Q: The target is a DNA primase from Actinomycetaceae, or possibly one domain of it. Its sequence is: MRATFPGVPLEMVRAPRWVRRVGKRPVRVNGRAASSTSPGTWATFAEVAASDWGSGFGFMLGDGFACVDLDNAVNEAGCVKLWAREVLELLPGGLVERSMSGTGLHVYGKYKERPGACFAWGDGRIEFYSRARFIAMTGDFLNEVETLPDFKGGGFEWEFLLA

The starting binder is this nanobody: QVQLQESGGGLVQAGGSLRVSCAASGRSLRDYTMAWFRQAPGKEREFLAAMFNRSNINYGDSVRGRFTISRDYAKNSVDLQLDGLRPEDTAVYYCAAALFLPPGEKADEYTYWGQGTQVTVSS

The two are predicted to dock like this:
């Protein structure tokens, strides 16, 4: 298990918002269940990297960390669909990760804590989370990002989407 | 909004070399595939080269070995070095870009286009 998570910005690595996972279920470094609403169940990156429990890492959103989840965004050839590329144009500089299924994308950035949103777009779905949410991280990144961007400045109307 | 502007075109003797450049403004194009096409009067737009990064580059068959695409991420630009120029290379050269596109030959997959720069090769 590596001491770093290649492709993950330092600000995420240094945040104590890490868990292990079994598939899409968050678990603590000792294998017991973790909760996106109970920070006492989370750990540092160093602690999750040292744990053998589960099959991968997860990250808990909040305190400025946000994720746009694009479902059914990647076609059978492994290419990002046109509608998803259009959405990504509104999230410039976001860290883009392919989901475990290979058909979705996680786009990490910064946004204030708000209730989540979910709506249809194109032939898929867009979900937005900025608090109390577990994200199963794959490490299958499409780009490299040193600093997560502020999504508010990207031209995407979050208040409209959350209305 | 992304704006692309080509430069570096001009008149050159056959056998000579020329470097065309494309500067991008509005945002960083680090996560974009940048491409070069050309179009001579009365002909279809022809794919020349596309680049996402140093490991993901594609060249059109007619220019392979003669043209070299490169990027300067700090300057937010893409260049095409044109070597061994022939009169049939005379055309308007266009820069194009698309976010997270694999380096592809199809012009209709590119979102942003420059206005073009004229390259004229005399015999």
């Amino acid at each position: 298990m590596r001491a770093t998570f290649p492709g993950v910005p330092l600000e995420m690595v240094r945040a104590p918002r890490w868990v292990r996972r079994v598939g899409k279920r968050p678990v603590r470094v000792n294998g017991r269940a973790a909760s996106s609403t109970s920070p006492g169940t989370w750990a540092t990156f160093a602690e999750v990297a040292a744990s053998d429990w589960g099959s991968g890492f997860g990250f808990m959103l909040g305190d400025g960390f946000a994720c746009v989840d694009l479902d059914n965004a990647v076609n059978e050839a492994g290419c990002v669909k046109l509608w998803a590329r259009e959405v990504l144009e509104l999230l410039p500089g976001g860290l883009v990760e392919r989901s475990m299924s290979g058909t979705g994308l996680h786009v990490y950035g910064k946004y204030k804590e708000r209730p989540g949103a979910c709506f249809a777009w194109g032939d898929g779905r867009i979900e937005f989370y900025s608090r109390a949410r577990f994200i199963a991280m794959t490490g299958d990144f499409l780009n490299e990002v040193e600093t997560l961007p502020d999504f508010k400045g990207g031209g995407f109307e979050w208040e409209f989407l959350l209305a | 909004q992304v704006q692309l502007q080509e430069s570096g075109g001009g008149l050159v003797q056959a056998g000579g070399s020329l470097r065309v450049s494309c500067a991008a403004s509005g945002r960083s194009l680090r996560d974009y595939t940048m491409a070069w096409f050309r179009q001579a009067p009365g002909k279809e737009r022809e794919f020349l080269a596309a680049m996402f990064n140093r490991s993901n580059i594609n060249y059109g068959d007619s220019v392979r070995g003669r043209f070299t695409i490169s990027r300067d991420y700090a300057k937010n630009s893409v260049d095409l070095q044109l070597d061994g120029l022939r009169p049939e290379d005379t055309a308007v050269y266009y820069c194009a870009a698309a976010l997270f596109l694999p380096p592809g030959e199809k012009a209709d997959e590119y979102t942003y286009w420059g206005q073009g720069t004229q390259v004229t090769v005399s015999s």

What is the site like?

A: On the target, a helix presents Arg85, Leu88 and Glu89, near Val96 on a strand and loops that include Cys79, Gly93 and Leu142 through Val145. It mixes hydrophobic side chains with charged and polar groups. Numbering runs sequentially along each chain, not by an antibody scheme. Every structure and outcome here is computed, and none is measured.

Q: Each mutant is compared with the incumbent, the best nanobody so far. How does Tyr32Val/Leu99Met fare against the start?

A: It ranks worse. CDR1 loses an aromatic ring and its hydroxyl, while CDR3 trades a branched side chain for a flexible one. Neither the start nor the mutant is placed reliably on the target, so contacts cannot explain the drop.

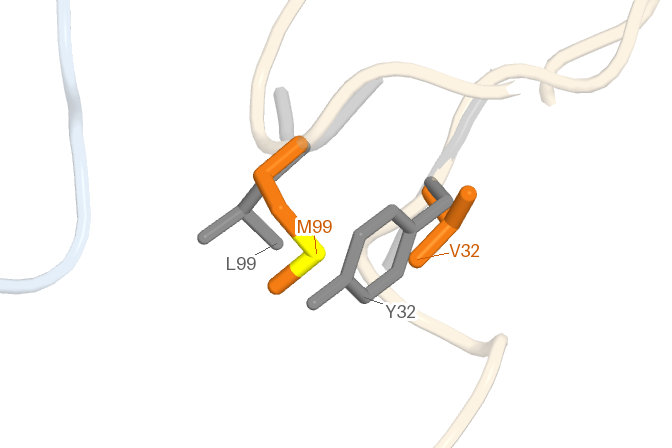
Tyr32Val and Leu99Met, with the old binder laid onto the new pose, show old side chains in gray and new in orange; target residues, blue in close-ups, are too distant to appear. Only one of the repeated predictions is pictured each time, with dashes for its possible hydrogen bonds; a bond that most other predictions lack is treated as absent in the text.

Q: What about Arg27Lys/Phe52Trp?

A: This pair ranks worse than the start. Lysine keeps the positive charge in CDR1, and tryptophan enlarges a ring in CDR2. The binding mode stays uncertain, and the two effects cannot be separated.

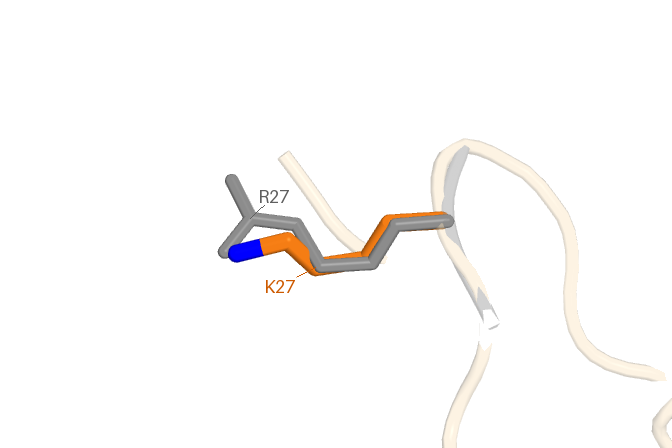
Arg27Lys is shown in an overlay on the mutant's pose, with no target residue in range.

Q: And Leu99Asp?

A: The mutant ranks worse. A negative charge replaces a hydrophobic side chain in CDR3. Aspartate is generally costly to bury without a partner, but there is no trustworthy pose to show whether that applies here.

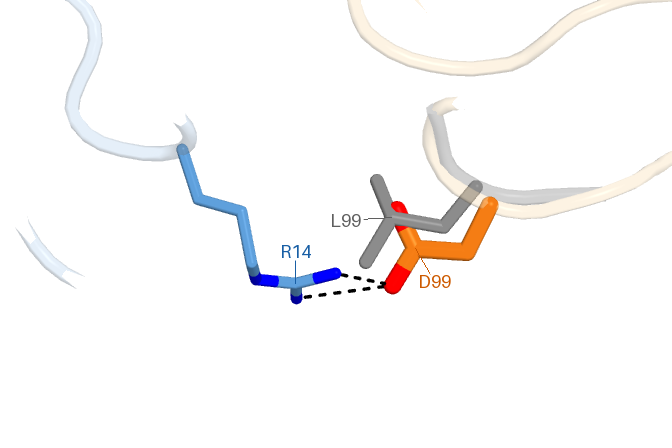
Leu99Asp is overlaid on the mutant's pose, with target Arg14.

Q: What does Leu99Phe do?

A: It also ranks worse. Phenylalanine keeps the position hydrophobic and adds a flat ring, yet the nanobody still has no well-defined placement. Extra nonpolar bulk alone does not help this sequence.

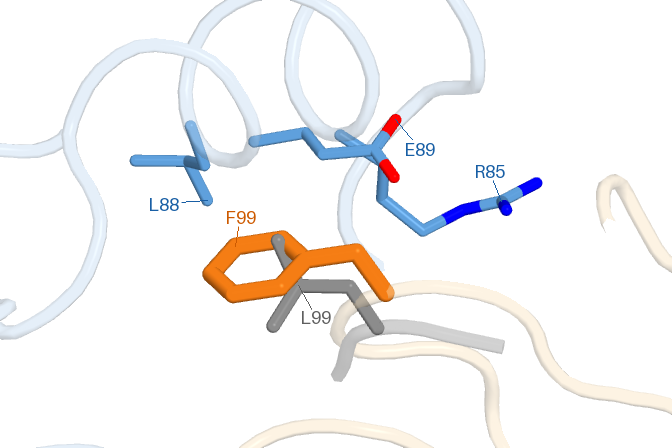
Leu99Phe appears with target Arg85, Leu88 and Glu89.

Q: How does Tyr32Ala/Tyr112Arg compare?

A: Worse than the incumbent. A CDR1 tyrosine shrinks to a methyl group, and a CDR3 tyrosine becomes long and positively charged. No dependable contacts are available to say which matters.

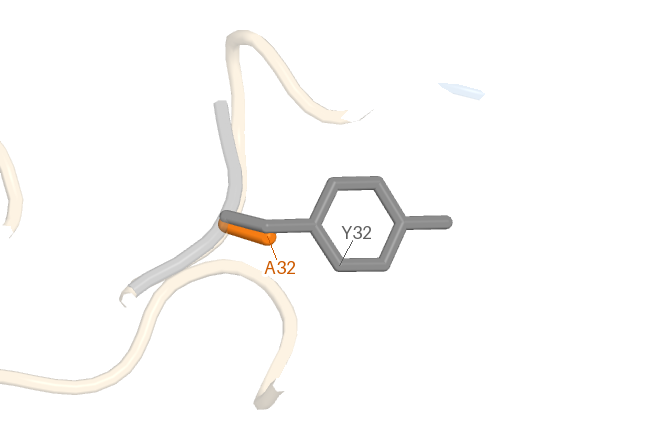
Tyr32Ala is overlaid on the mutant's pose, without any target residue near enough to draw.

Q: What happens with Leu99Val/Glu109Trp?

A: The ranking worsens. Within CDR3, one hydrophobic side chain gets shorter and an acid gives way to a large ring. The interface is unresolved before and after, leaving the cause open.

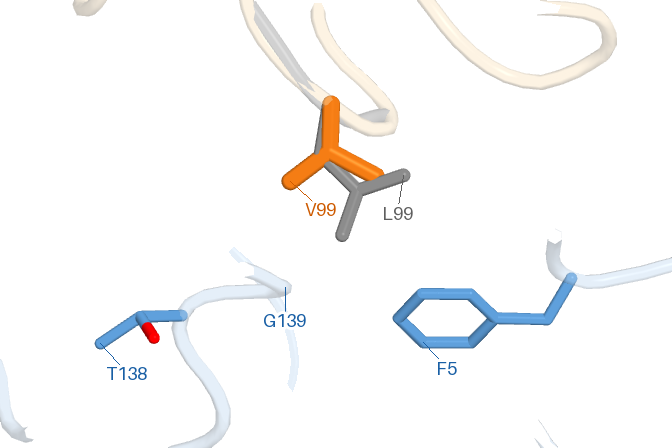
An overlay on the mutant's pose shows Leu99Val with target Phe5, Thr138 and Gly139.

Q: And Phe100Tyr/Leu101Pro?

A: That mutant ranks worse. It adds a hydroxyl to one CDR3 residue and restricts the backbone at its neighbor. Either could disturb the loop, though the predicted placement is too uncertain to tell.

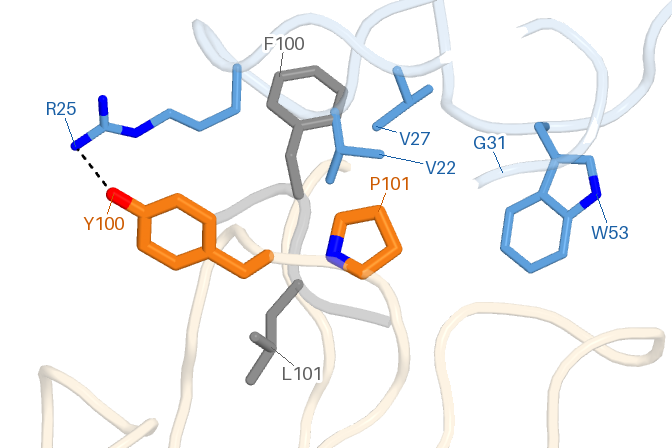
Phe100Tyr and Leu101Pro are overlaid on the mutant's pose, with target Val22, Arg25, Val27, Gly31 and Trp53.

Q: Where does Arg27Pro/Leu99Ser land?

A: It ranks worse, so the start remains the incumbent. Proline removes a charge and a backbone hydrogen-bond donor from CDR1, while serine makes position 99 small and polar. Again, no convincing complex emerges to interpret.

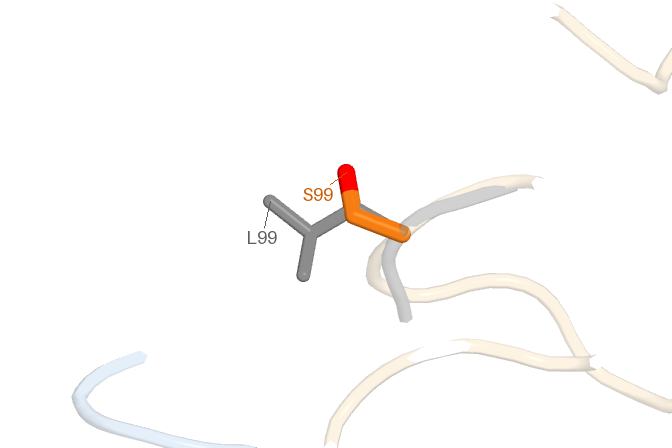
Leu99Ser is seen in an overlay on the mutant's pose, with no target residue close by.

Q: What is the result of Phe100Thr/Tyr112His?

A: A worse ranking. Both mutations replace large CDR3 aromatics with smaller, more polar residues. Lost packing surface is a possible reason, but only a guess without a settled pose.

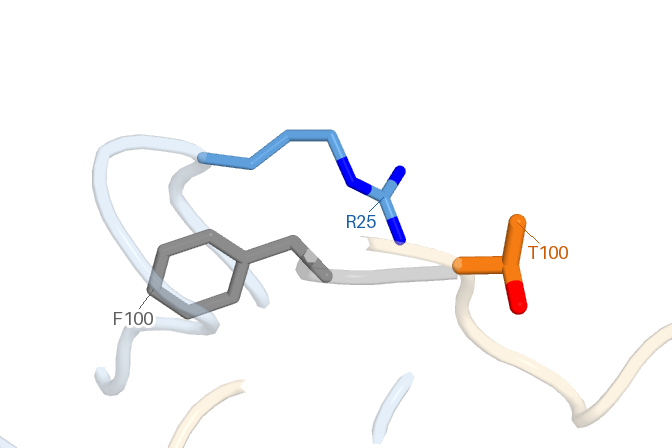
Phe100Thr is overlaid on the mutant's pose, alongside target Arg25.

Q: How about Ser28Thr?

A: It ranks about the same and is not carried forward. Threonine keeps the hydroxyl and adds a methyl group in CDR1. Binder Ser28 has no reliable contacts to compare, and Thr28 makes no consistent contact with the target, which fits a neutral change.

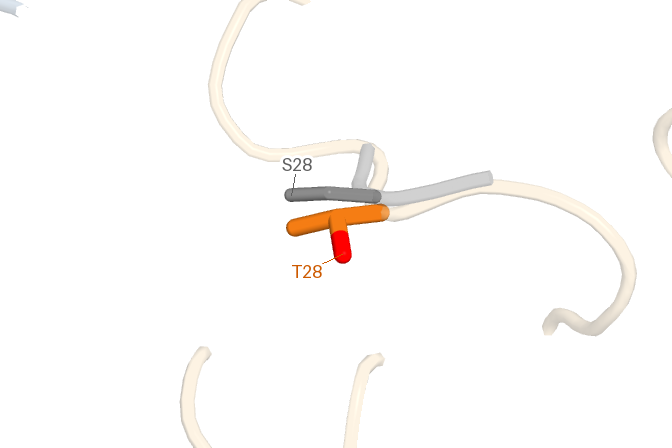
Ser28Thr is shown with no target residue near enough to include.

Q: And Tyr32Glu/Glu109Pro?

A: This one ranks worse. CDR1 gains an acid in place of a ring, and CDR3 swaps an acid for proline. With the docking undetermined, no particular interaction accounts for the result.

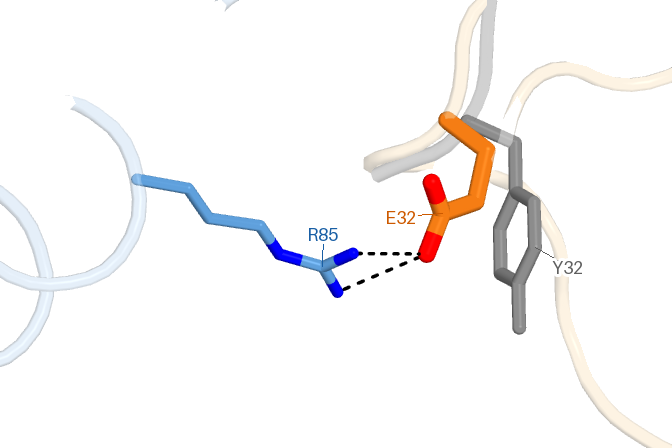
An overlay on the mutant's pose shows Tyr32Glu with target Arg85.

Q: What does Pro103Ala/Lys106Pro do?

A: It ranks far better and becomes the incumbent, with both mutations carried forward. The nanobody now has a defined predicted pose, yet neither Ala103 nor Pro106 touches the target consistently, so their contacts do not explain the gain.

Proline limits the shapes a backbone can take. Removing one and adding another may let CDR3 present its other residues more favorably, and losing the lysine's charge could also matter. These are inferences, and neither mutation can take the credit alone.

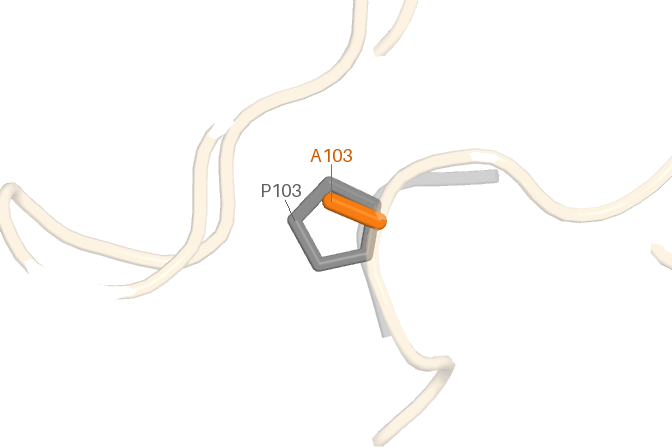
Pro103Ala is shown, with no target residue within drawing distance.

Q: On that incumbent, how does Tyr32Arg/Tyr112Trp fare?

A: It ranks far worse. In the incumbent, binder Tyr32 and Tyr112 each hydrogen-bond to target Glu89 and rest against it, bringing CDR1 and CDR3 onto the same helix residue. The mutant loses any reliable pose.

Tyrosine suits a glutamate because its hydroxyl can donate to the carboxylate while its ring covers the side chain's carbons. Arginine and tryptophan can donate hydrogen bonds too, so the loss suggests that geometry matters at one or both positions.

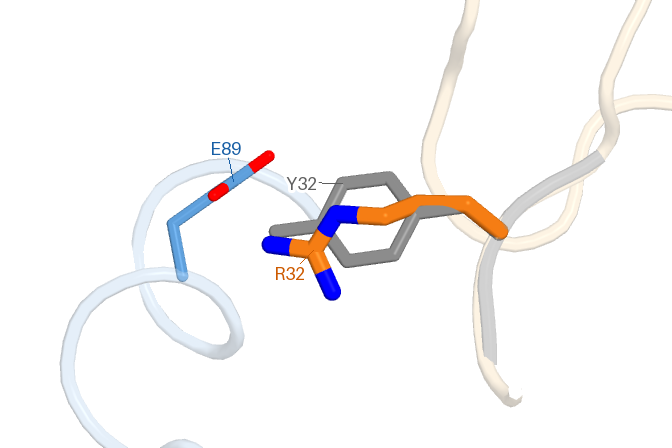
Tyr32Arg is laid onto the earlier design's pose, with target Glu89.

Q: What about Leu99Tyr?

A: This mutant ranks far better and takes over as incumbent. Binder Leu99 lies against target Leu88 and Glu89. Tyrosine keeps that packing and adds a hydrogen bond to the backbone of target Gly93, while binder Phe100 gains contact with target Arg85.

Plausibly, the ring covers the helix while the hydroxyl reaches the adjoining loop. Leu99Phe, which lacks that hydroxyl, ranks worse, but in the starting sequence with its original prolines. The comparison therefore does not isolate the hydroxyl, and the benefit may depend on the surrounding loop.

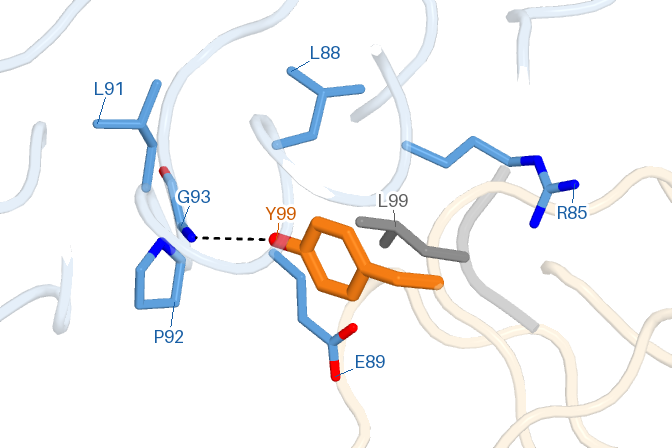
Leu99Tyr appears with target Arg85, Leu88, Glu89, Leu91, Pro92 and Gly93.

Q: How does Phe100Trp/Tyr112Phe compare?

A: Far worse, so the incumbent stands. Binder Phe100 nestles among target Arg85, Leu88, Val96, Leu142 and Asn143, where the hydrophobic side chains suit a phenyl ring. Binder Tyr112 packs against target Glu89 and hydrogen-bonds to it. After the mutations, the placement becomes uncertain.

Tryptophan may be too bulky for that patch, and phenylalanine at 112 has no hydroxyl to offer the glutamate. Either change, or both, could be responsible.

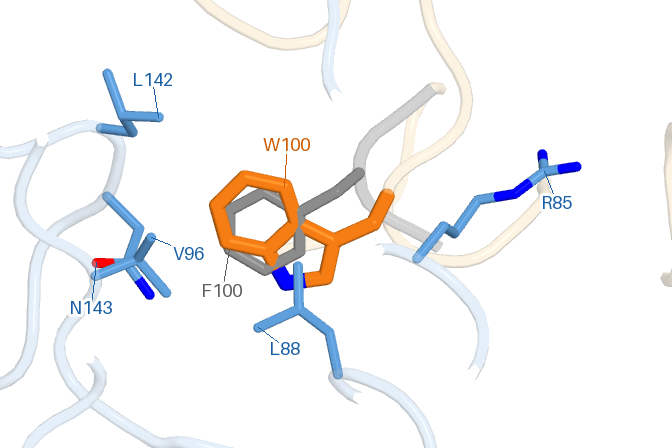
Phe100Trp is shown among target Arg85, Leu88, Val96, Leu142 and Asn143.

Q: And Ala98Val?

A: It ranks far worse. Binder Ala98 has no persistent contact with the target, and valine only grazes target Arg85, which hardly explains so large a drop. A branched side chain at the base of CDR3 might crowd the loop and shift binder Tyr99 and Phe100.

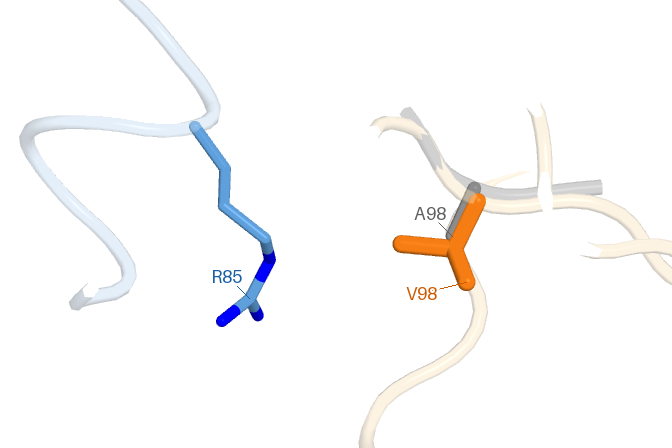
Ala98Val appears with target Arg85.

Q: What happens with Arg30Lys/Glu105Arg?

A: The pair ranks better, and both mutations enter the incumbent. In CDR1, Arg30 has no stable target contact, whereas Lys30 hydrogen-bonds to the backbone of target Glu144, a suitable role for its amino group. Binder position 105 reverses charge without steadily engaging the target in either form. Meanwhile, the salt bridge between binder Glu109 and target Arg85 disappears.

The new hydrogen bond may contribute, as may the altered charge of CDR3, but no mutant separates them.

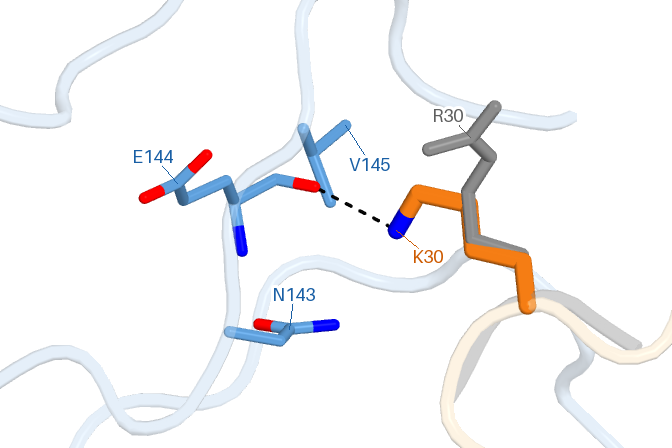
Arg30Lys is shown with target Asn143, Glu144 and Val145.

Q: Which design is best overall?

A: The one carrying Arg30Lys/Leu99Tyr/Pro103Ala/Glu105Arg/Lys106Pro. It ranks far better than the start, and its interface is predicted with confidence. Its sequence is: QVQLQESGGGLVQAGGSLRVSCAASGRSLKDYTMAWFRQAPGKEREFLAAMFNRSNINYGDSVRGRFTISRDYAKNSVDLQLDGLRPEDTAVYYCAAAYFLPAGRPADEYTYWGQGTQVTVSS

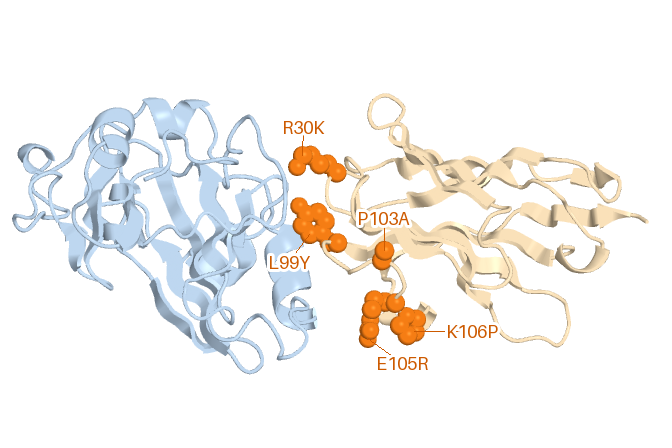
The whole final complex shows the target in pale blue and the binder in pale orange, with side chains that differ from the start as orange spheres.

Q: What does this target want from a binder?

A: The predictions favor aromatic side chains gathered around the target's helix. Binder Tyr32 and Tyr112 supply rings and hydroxyls to target Glu89. Binder Phe100 sits against the patch formed by target Arg85, Leu88, Val96, Leu142 and Asn143. Binder Tyr99 covers target Leu88 and Glu89, although its hydrogen bond to target Gly93 is not among the final contacts.

Around that core, the modelled interface uses polar CDR1 side chains: binder Arg27 hydrogen-bonds to the backbone of target Glu89, binder Lys30 to the backbone of target Glu144, and binder Asp31 to target Asn143. Binder Pro102 adds packing against target Cys79.

Positions without steady contacts matter too, perhaps through loop shape. The predictions favor a small alanine at binder position 98, Ala103 together with Pro106, and Arg105 when paired with Lys30. They disfavor valine at 98 and the double mutations that replace binder Tyr32, Phe100 or Tyr112, even with other aromatics, though none of those positions is changed in isolation.